# Recognizing a β-strand edge on a Pseudomonas protease

An exposed β-strand offers backbone hydrogen bonds to a partner, but that partner must also fit the side chains around it. At this site on the extracellular serine protease of Pseudomonas, those include aliphatic and aromatic groups as well as glutamates, all to be accommodated by a 64-residue minibinder. Binding was never measured; every structure and effect described here came from a structure prediction model.

Target sequence: MLPNYLFIGGSLDYAASGVQLSVERNDTSFASVGQTPNQRAVATAIEGLGVGDSVYESLLLSPSARSAQQAFQQLSGEIYPALASVLINDSRYVRDAVGERLVEAKGTQGNGWIKALGAWGKTDDRNDTAGYTTSIGGLLAGVDGALDEQTRIGLVTGYSDSSVSMGSGTHSSAQVDSYLLGAYAGRESGAWRLSAGGAYSWHRADVRRDLQYGEVSARQKTKIDAATTQVFGEAAYRLDLQPLVLEPFANLAYVHLDTEGFAEKGDAAALKSSGDTRDAVLSTLGARALKTVNLSAQQLDLSASLGWQHNLSNTDSEEHLAFASASTPFLVQSSPMVRDAALVGAHASLALSRDMGLNLDYTGQLSNRETTHGVGLSLNWQF

Starting binder sequence: MVKIEKISQNKFSATVYKVDENGNPTEELSKPQYAKILGGKGAIFHVKTDEQAIEVYDELVKFR

The predicted pose of the binder on its target:
């Protein structure tokens, strides 16, 4: 007799003293309303929280499947697997800076350098996962010098500030402060240019996850410590094809991300994680074209590069999360990392004096659903 | 006439009133009944007639 609502139904009982109306949960499970794996996973977890839990009870009067789906999306914590992917992608900037520096380096004197960089990225929406935007700003500094006529070694350090903004439906963002320390070497033997390096990065992420559904308006916050360890190497072969130099290359990078456990601070919708690790093995095959141009009394070195980056590892982006009040985790996914991308670069180096150089670069990572554009400005000096 | 008041999330009170010729509530005919919609041992309201029970149900679902 009484109409059913999404999760609620009513029944009447007749007695000598009158009529009893009971309003209670109907047969529709929370998970049956979910459209995405994330929505179904978190909905199942919420179902298990049960009567007495404010998150469970916040869904009981949901007016429609769409309203419930929006709530599930916000409650799932998609920012966390996405953040791990962003940190792995951010590992490239020190690799790029070291690579550029070793191409620029001349002579046998000791050198210092400093680089400021900025980059902006976008990952597209998918049917199952939210898109997001990223930005990073950073400062790198290093010193290097010749070990012999063919070999150069160096150290690099840096700081960066990275941010992630998830699609509007998730109301989630993160800001990451990172520090790094690394070492590198380059060797030229005949036409071969070989390089290798490694770096360790310390990350502190501040994450905010806002909830805005039904009568719920709440904010979850957490601080997450993480670290990246990477090693990388490249082999390139120089072909003098006057009026330019063509340099085919191949490189590999191994990136290991270790994220510590955390618990959000906020309300009953707070999530927790015991921590996780993620590995990426990235290969790139490509070529550089290099040309020196004389503009008057100034020497300008120009280069352009194109590469195919292939991720040799598992590209899944996922994490096990649990409500802080619960013991049973659920799996949350974000957009998978891309398997293949085009890497595009342009670089200009201007000799300011015999002892100083000014460098400008552009780097791009382009794929069907993830793009990043970066620029850098650096100064190097001989001492 | 039945009036529903929201006390907190999913918690409601229902009170039966006598009405005048213009439909305005005049006299409280019952003490307020408090119940919480929990999905299991749900909200239970006791009234005298089917019309009152249906009115309580219809008013409750309007809050979402």
């Amino acid at each position: 007799m009484l109409p059913n609502y999404l999760f609620i139904g009513g029944s009447l009982d007749y007695a000598a003293s009158g009529v009893q109306l009971s309003v209670e949960r109907n047969d529709t499970s929370f998970a049956s309303v979910g459209q995405t794996p994330n929505q179904r996973a978190v909905a199942t977890a919420i179902e298990g929280l049960g009567v007495g839990d404010s998150v469970y009870e916040s869904l009981l009067l949901s007016p429609s499947a769409r309203s419930a789906q929006q709530a599930f999306q916000q409650l799932s914590g998609e920012i966390y697997p996405a953040l791990a992917s962003v940190l792995i992608n951010d590992s490239r900037y020190v690799r790029d800076a070291v690579g550029e520096r070793l191409v620029e380096a001349k002579g046998t004197q000791g050198n210092g350098w400093i680089k400021a960089l900025g980059a902006w990225g976008k990952t597209d929406d998918r049917n199952d996962t939210a898109g997001y935007t990223t930005s990073i700003g950073g400062l790198l500094a290093g010193v290097d010098g010749a070990l012999d006529e063919q070999t150069r070694i160096g150290l690099v350090t840096g700081y960066s500030d990275s941010s992630v903004s998830m699609g509007s439906g998730t109301h989630s963002s993160a800001q990451v402060d990172s520090y790094l320390l690394g070492a590198y070497a380059g060797r030229e033997s005949g036409a071969w240019r070989l390089s290798a390096g490694g770096a360790y990065s310390w990350h502190r992420a501040d994450v905010r996850r806002d909830l805005q559904y039904g009568e719920v308006s709440a904010r979850q916050k957490t601080k997450i410590d993480a670290a990246t360890t990477q090693v990388f190497g490249e082999a390139a072969y120089r072909l003098d094809l006057q009026p330019l130099v063509l340099e085919p290359f191949a490189n590999l990078a191994y990136v290991h991300l270790d994220t510590e456990g955390f618990a959000e601070k906020g309300d009953a919708a707070a999530l927790k994680s015991s921590g996780d690790t993620r590995d990426a093995v990235l290969s790139t095959l490509g070529a550089r074209a290099l040309k020196t141009v004389n503009l008057s009394a100034q020497q300008l070195d120009l280069s352009a590069s194109l590469g195919w980056q292939h991720n040799l590892s598992n590209t899944d982006s996922e994490e096990h999360l649990a409500f802080a009040s619960a013991s049973t985790p659920f799996l949350v996914q974000s957009s998978p990392m891309v398997r293949d991308a085009a890497l595009v670069g342009a670089h200009a180096s201007l000799a300011l004096s015999r002892d100083m150089g000014l460098n400008l670069d552009y780097t791009g990572q382009l794929s069907n659903r993830e793009t990043t554009h970066g620029v850098g400005l650096s100064l190097n000096w001989q001492f | 006439m039945v009036k529903i008041e929201k006390i907190s999330q999913n918690k409601f009170s229902a009170t039966v009133y006598k009405v005048d010729e213009n439909g305005n509530p005049t006299e409280e005919l019952s003490k307020p009944q408090y119940a919480k919609i929990l999905g299991g041992k749900g909200a239970i309201f006791h009234v005298k007639t089917d019309e009152q029970a249906i009115e309580v149900y219809d008013e409750l679902v309007k809050f979402r």

Each variant was built on the working design, the best one up to that point, and compared with it. All mutations were in the binder.

## 1. H46L/A53I

H46L/A53I scored far below the starting design. Binder His46, on the strand that paired with the target, had rested against target Gln20, while Ala53 in the binder's helix had grazed target Leu12, Val19 and Leu21. The variant could not be placed reliably. Isoleucine may have crowded the space under the helix, although neither mutation was tested alone.

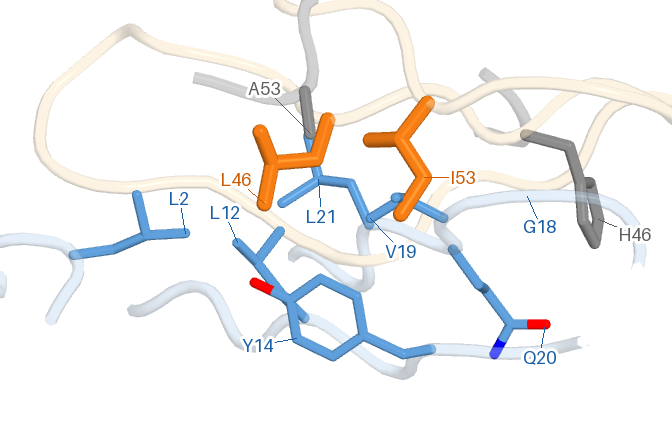
H46L/A53I laid onto the earlier pose, with old side chains gray, new ones orange, and target residues, including Leu12, Val19, Gln20 and Leu21, blue. In every panel, a dashed line is a polar contact in that particular model; the text follows the consensus of the predictions, so the two can differ.

## 2. V47F/V61M

V47F/V61M was predicted to boost binding and became the working design. On the binder's pairing strand, Phe47 kept the backbone hydrogen bond to target Val19 but packed against target Leu21 instead, while binder Asp50 gained contact with Val19. In the helix, Met61 met target Tyr5 as valine had. The larger nonpolar groups may have filled the interface better, but their separate contributions were unknown.

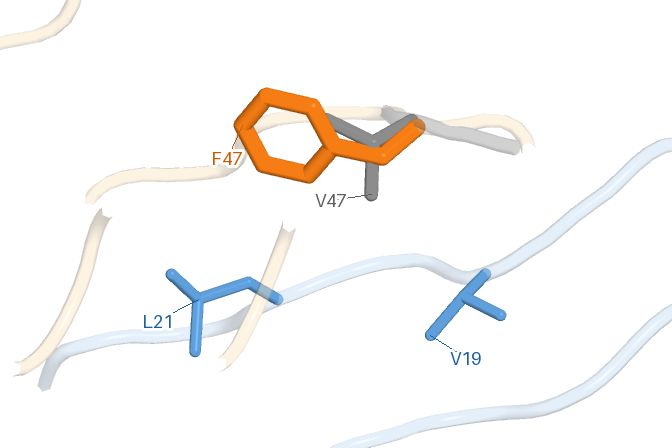
V47F beside target Val19 and Leu21.

## 3. N10F/K36R

N10F/K36R brought a predicted loss. Binder Asn10, in a loop, had hydrogen-bonded to the backbone of target Glu57; phenylalanine instead lay against target Glu57, Ser58 and Leu61. Binder Arg36 preserved lysine's salt bridge to Glu57, and binder Gln9 lost contact with Ser58. Possibly the added packing did not repay the missing hydrogen bond, though arginine may have shared the responsibility.

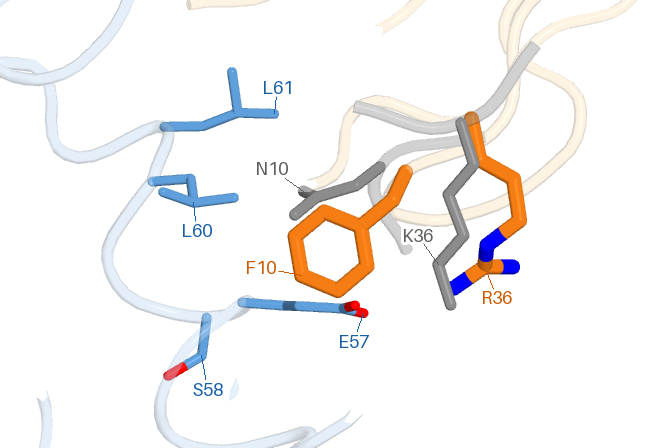
N10F/K36R with target Glu57, Ser58, Leu60 and Leu61.

## 4. A43I/M61V

The predicted effect of A43I/M61V was strongly negative. Binder Ala43 had paired backbone to backbone with target Val23, and Met61 had touched target Tyr5, but no dependable arrangement emerged for the variant. Since the starting design had accommodated Val61, excess bulk at strand position 43 was the likelier cause, though an unproven one.

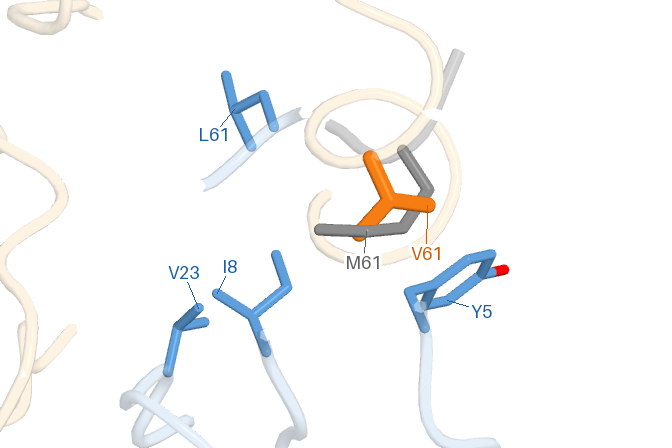
M61V among target Tyr5, Ile8, Val23 and Leu61.

## 5. D50Y

D50Y scored below the working design. Asp50 in the binder's helix had hydrogen-bonded to target Tyr14 and packed against both that ring and target Val19. With tyrosine, the binder's placement became uncertain, suggesting that a compact hydrogen-bond acceptor suited this spot better than a large aromatic group.

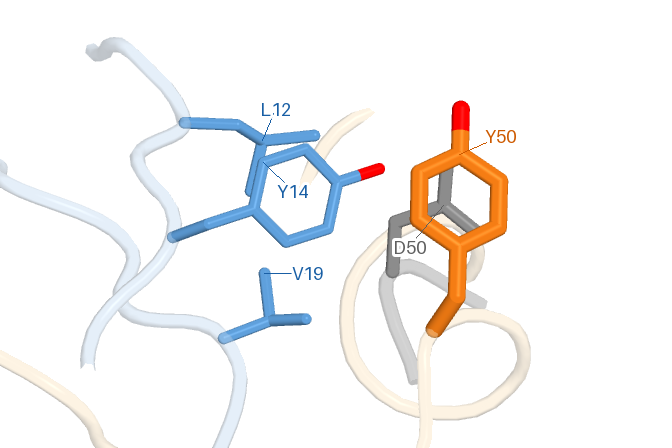
D50Y near target Leu12, Tyr14 and Val19.

## 6. G39K/Y57F

G39K/Y57F was predicted to diminish binding greatly. Binder Gly39, in a loop, had made a backbone hydrogen bond with target Arg25. From the helix, Tyr57 had nestled among target Leu2, Pro3, Tyr5, Gly9, Gly10, Leu21 and Val23, hydrogen-bonding to the backbones of Pro3 and Gly10.

The variant yielded no trustworthy complex. Phenylalanine lacks the hydroxyl for those bonds, and lysine restricts a loop more than glycine does, so either mutation could have been responsible.

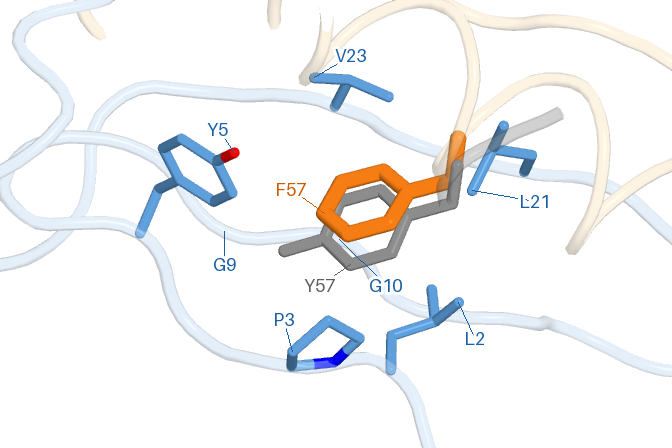
Y57F surrounded by target Leu2, Pro3, Tyr5, Gly9, Gly10, Leu21 and Val23.

## 7. G42P

A predicted gain followed G42P, which was carried forward. Binder Gly42, just before the pairing strand, had only brushed target Val23 and Glu24, whereas proline packed against Glu24. Its ring may also have steadied the loop in a shape suited to pairing. The gain came even though binder Gln9 lost contact with target Ser58.

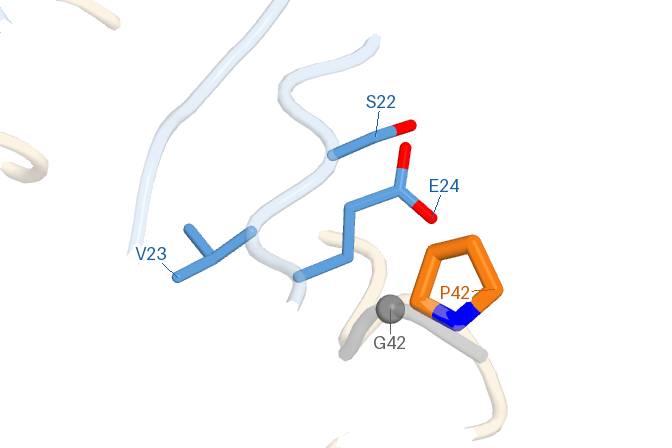
G42P alongside target Ser22, Val23 and Glu24.

## 8. P42R/F47W

P42R/F47W scored far below the working design. Binder Arg42 touched target Ser22 and formed a salt bridge with target Glu24. Binder Trp47 retained the backbone bond to target Val19 but lost the packing on Leu21, and binder His46 no longer hydrogen-bonded to target Gln20. The loss of proline's rigidity or the bulk of tryptophan may have outweighed the new ion pair.

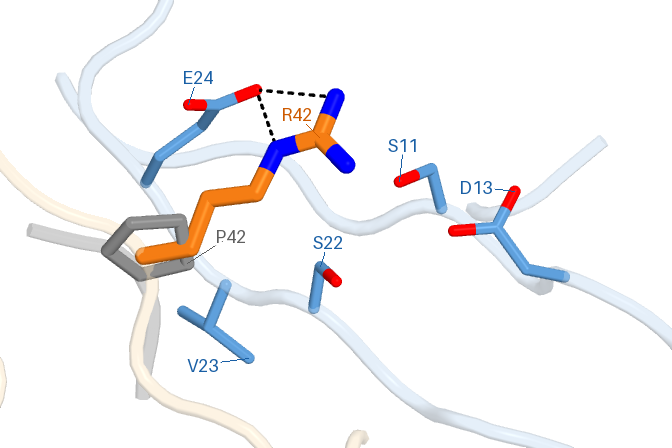
P42R with nearby target residues, including Ser22, Val23 and Glu24.

## 9. H46F/F47M

H46F/F47M left predicted binding essentially unchanged and was not kept. Binder Phe46 lay against target Gln20 without histidine's hydrogen bond. Met47 maintained backbone pairing with target Val19 but gave up contact with target Leu21, and binder Asp50 stopped packing on Val19. Unless the mutations offset each other, these contacts were dispensable, making them a weak explanation for the preceding result.

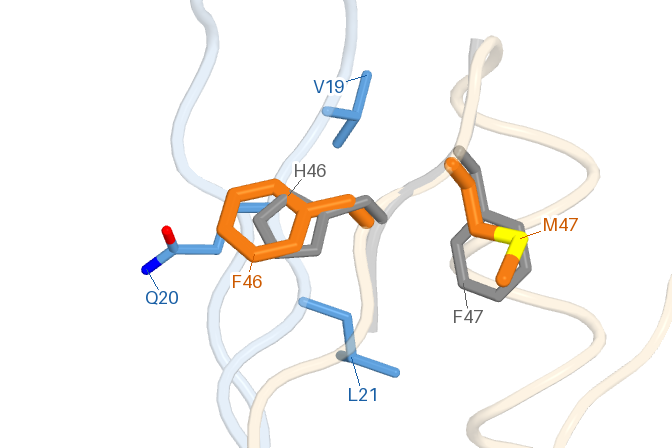
H46F/F47M opposite target Val19, Gln20 and Leu21.

## 10. A43S

For A43S, the predicted effect was negative. The backbone hydrogen bond to target Val23 persisted, so the contacts alone did not explain the loss. A hydroxyl beside that nonpolar residue may have shed water without finding a new partner.

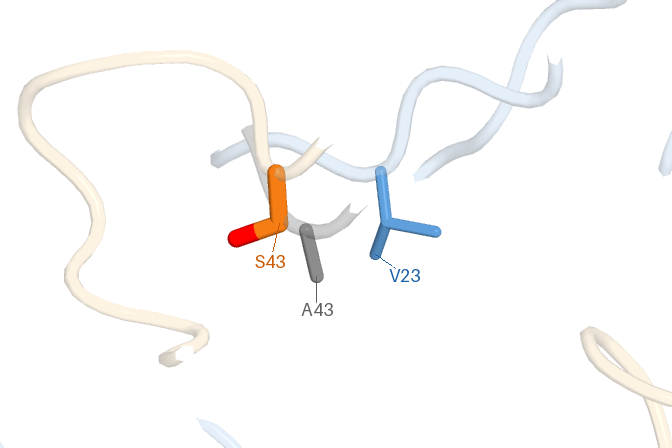
A43S next to target Val23.

## 11. K6F

K6F produced a large predicted loss. Lys6, on the binder's first strand, had formed a salt bridge with target Glu215, whereas phenylalanine found no lasting contact. The hydrogen bond from binder Asn10 to the backbone of target Glu57 also disappeared. The ion pair probably helped hold this side of the binder in position.

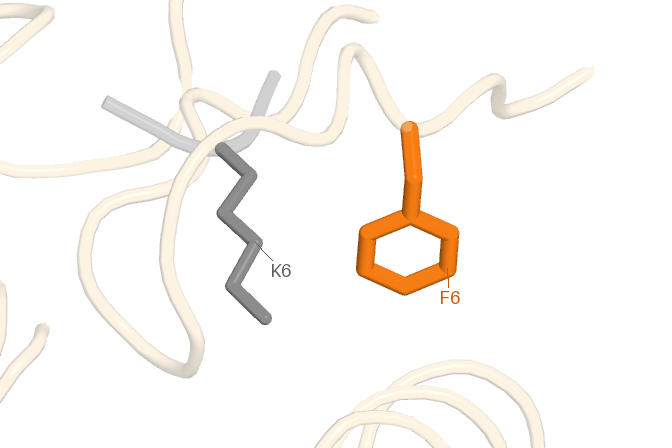
K6F, with the old binder laid onto the new pose and no target residue near enough to draw.

## 12. L38D

L38D scored above the working design and replaced it. Leu38, in a binder loop, had packed against target Val51. Aspartate kept that contact and added one with target Glu57, while binder Asn10 reached target Leu61. Neighboring carboxylates ordinarily repel, so the contacts did not readily explain the gain; a small repositioning of the loops may have compensated.

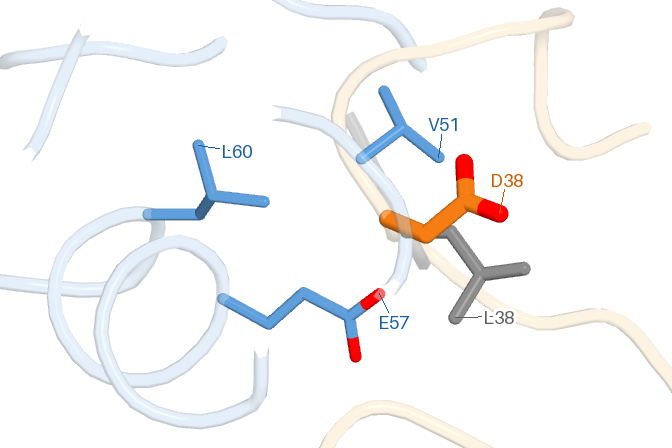
L38D near target Val51, Glu57 and Leu60.

## 13. D58A/F63V

D58A/F63V scored about level with the working design and was not adopted. In the binder's helix, Asp58 had scarcely reached target Tyr5, and Phe63 had only skimmed target Glu215. Neither replacement made a consistent contact, although binder Leu60 gained one with target Val23. Both mutated positions appeared peripheral.

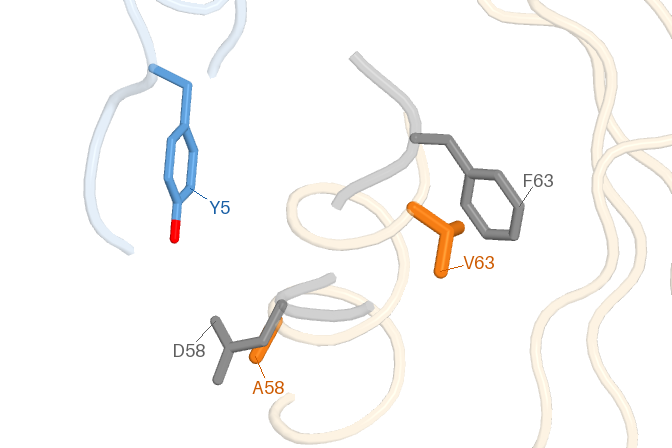
D58A/F63V with target Tyr5.

## The final design and the target's preferences

The best design was variant 12, carrying L38D/G42P/V47F/V61M. It scored far above the start, and its interface was predicted with confidence.

Final binder sequence: MVKIEKISQNKFSATVYKVDENGNPTEELSKPQYAKIDGGKPAIFHFKTDEQAIEVYDELMKFR

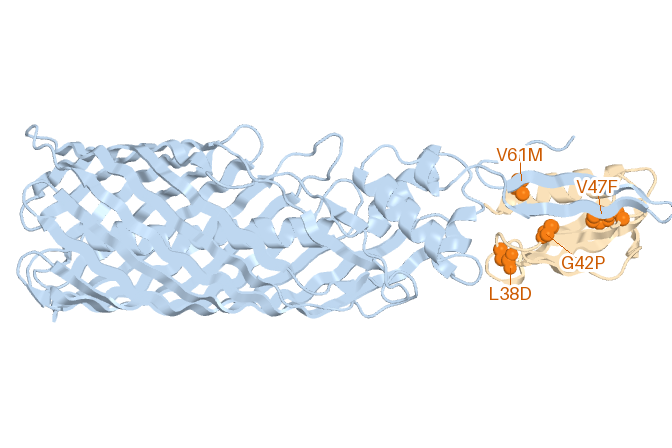
The final complex, with the target pale blue, the binder pale orange, and side chains differing from the start as orange spheres.

The predictions favored a binder strand pairing through positions 43, 45 and 47 with target Val23, Leu21 and Val19, with proline at 42 and a small, nonpolar alanine at 43. Phe47 and Met61 were favored as a pair, although Phe46 with Met47 served about equally well. In the binder's helix, the preferred design kept Tyr57 for packing and backbone hydrogen bonds, and Asp50 for its bond to target Tyr14.

Around this core, binder Lys6 and Lys36 paired with target Glu215 and Glu57, and aspartate was preferred to leucine at binder position 38. The clearest things to avoid were phenylalanine at 6, serine at 43 and tyrosine at 50. Isoleucine at 43 or 53, phenylalanine at 10 or 57, lysine at 39, arginine at 42 and tryptophan at 47 also remained suspect, but each was seen only alongside another mutation.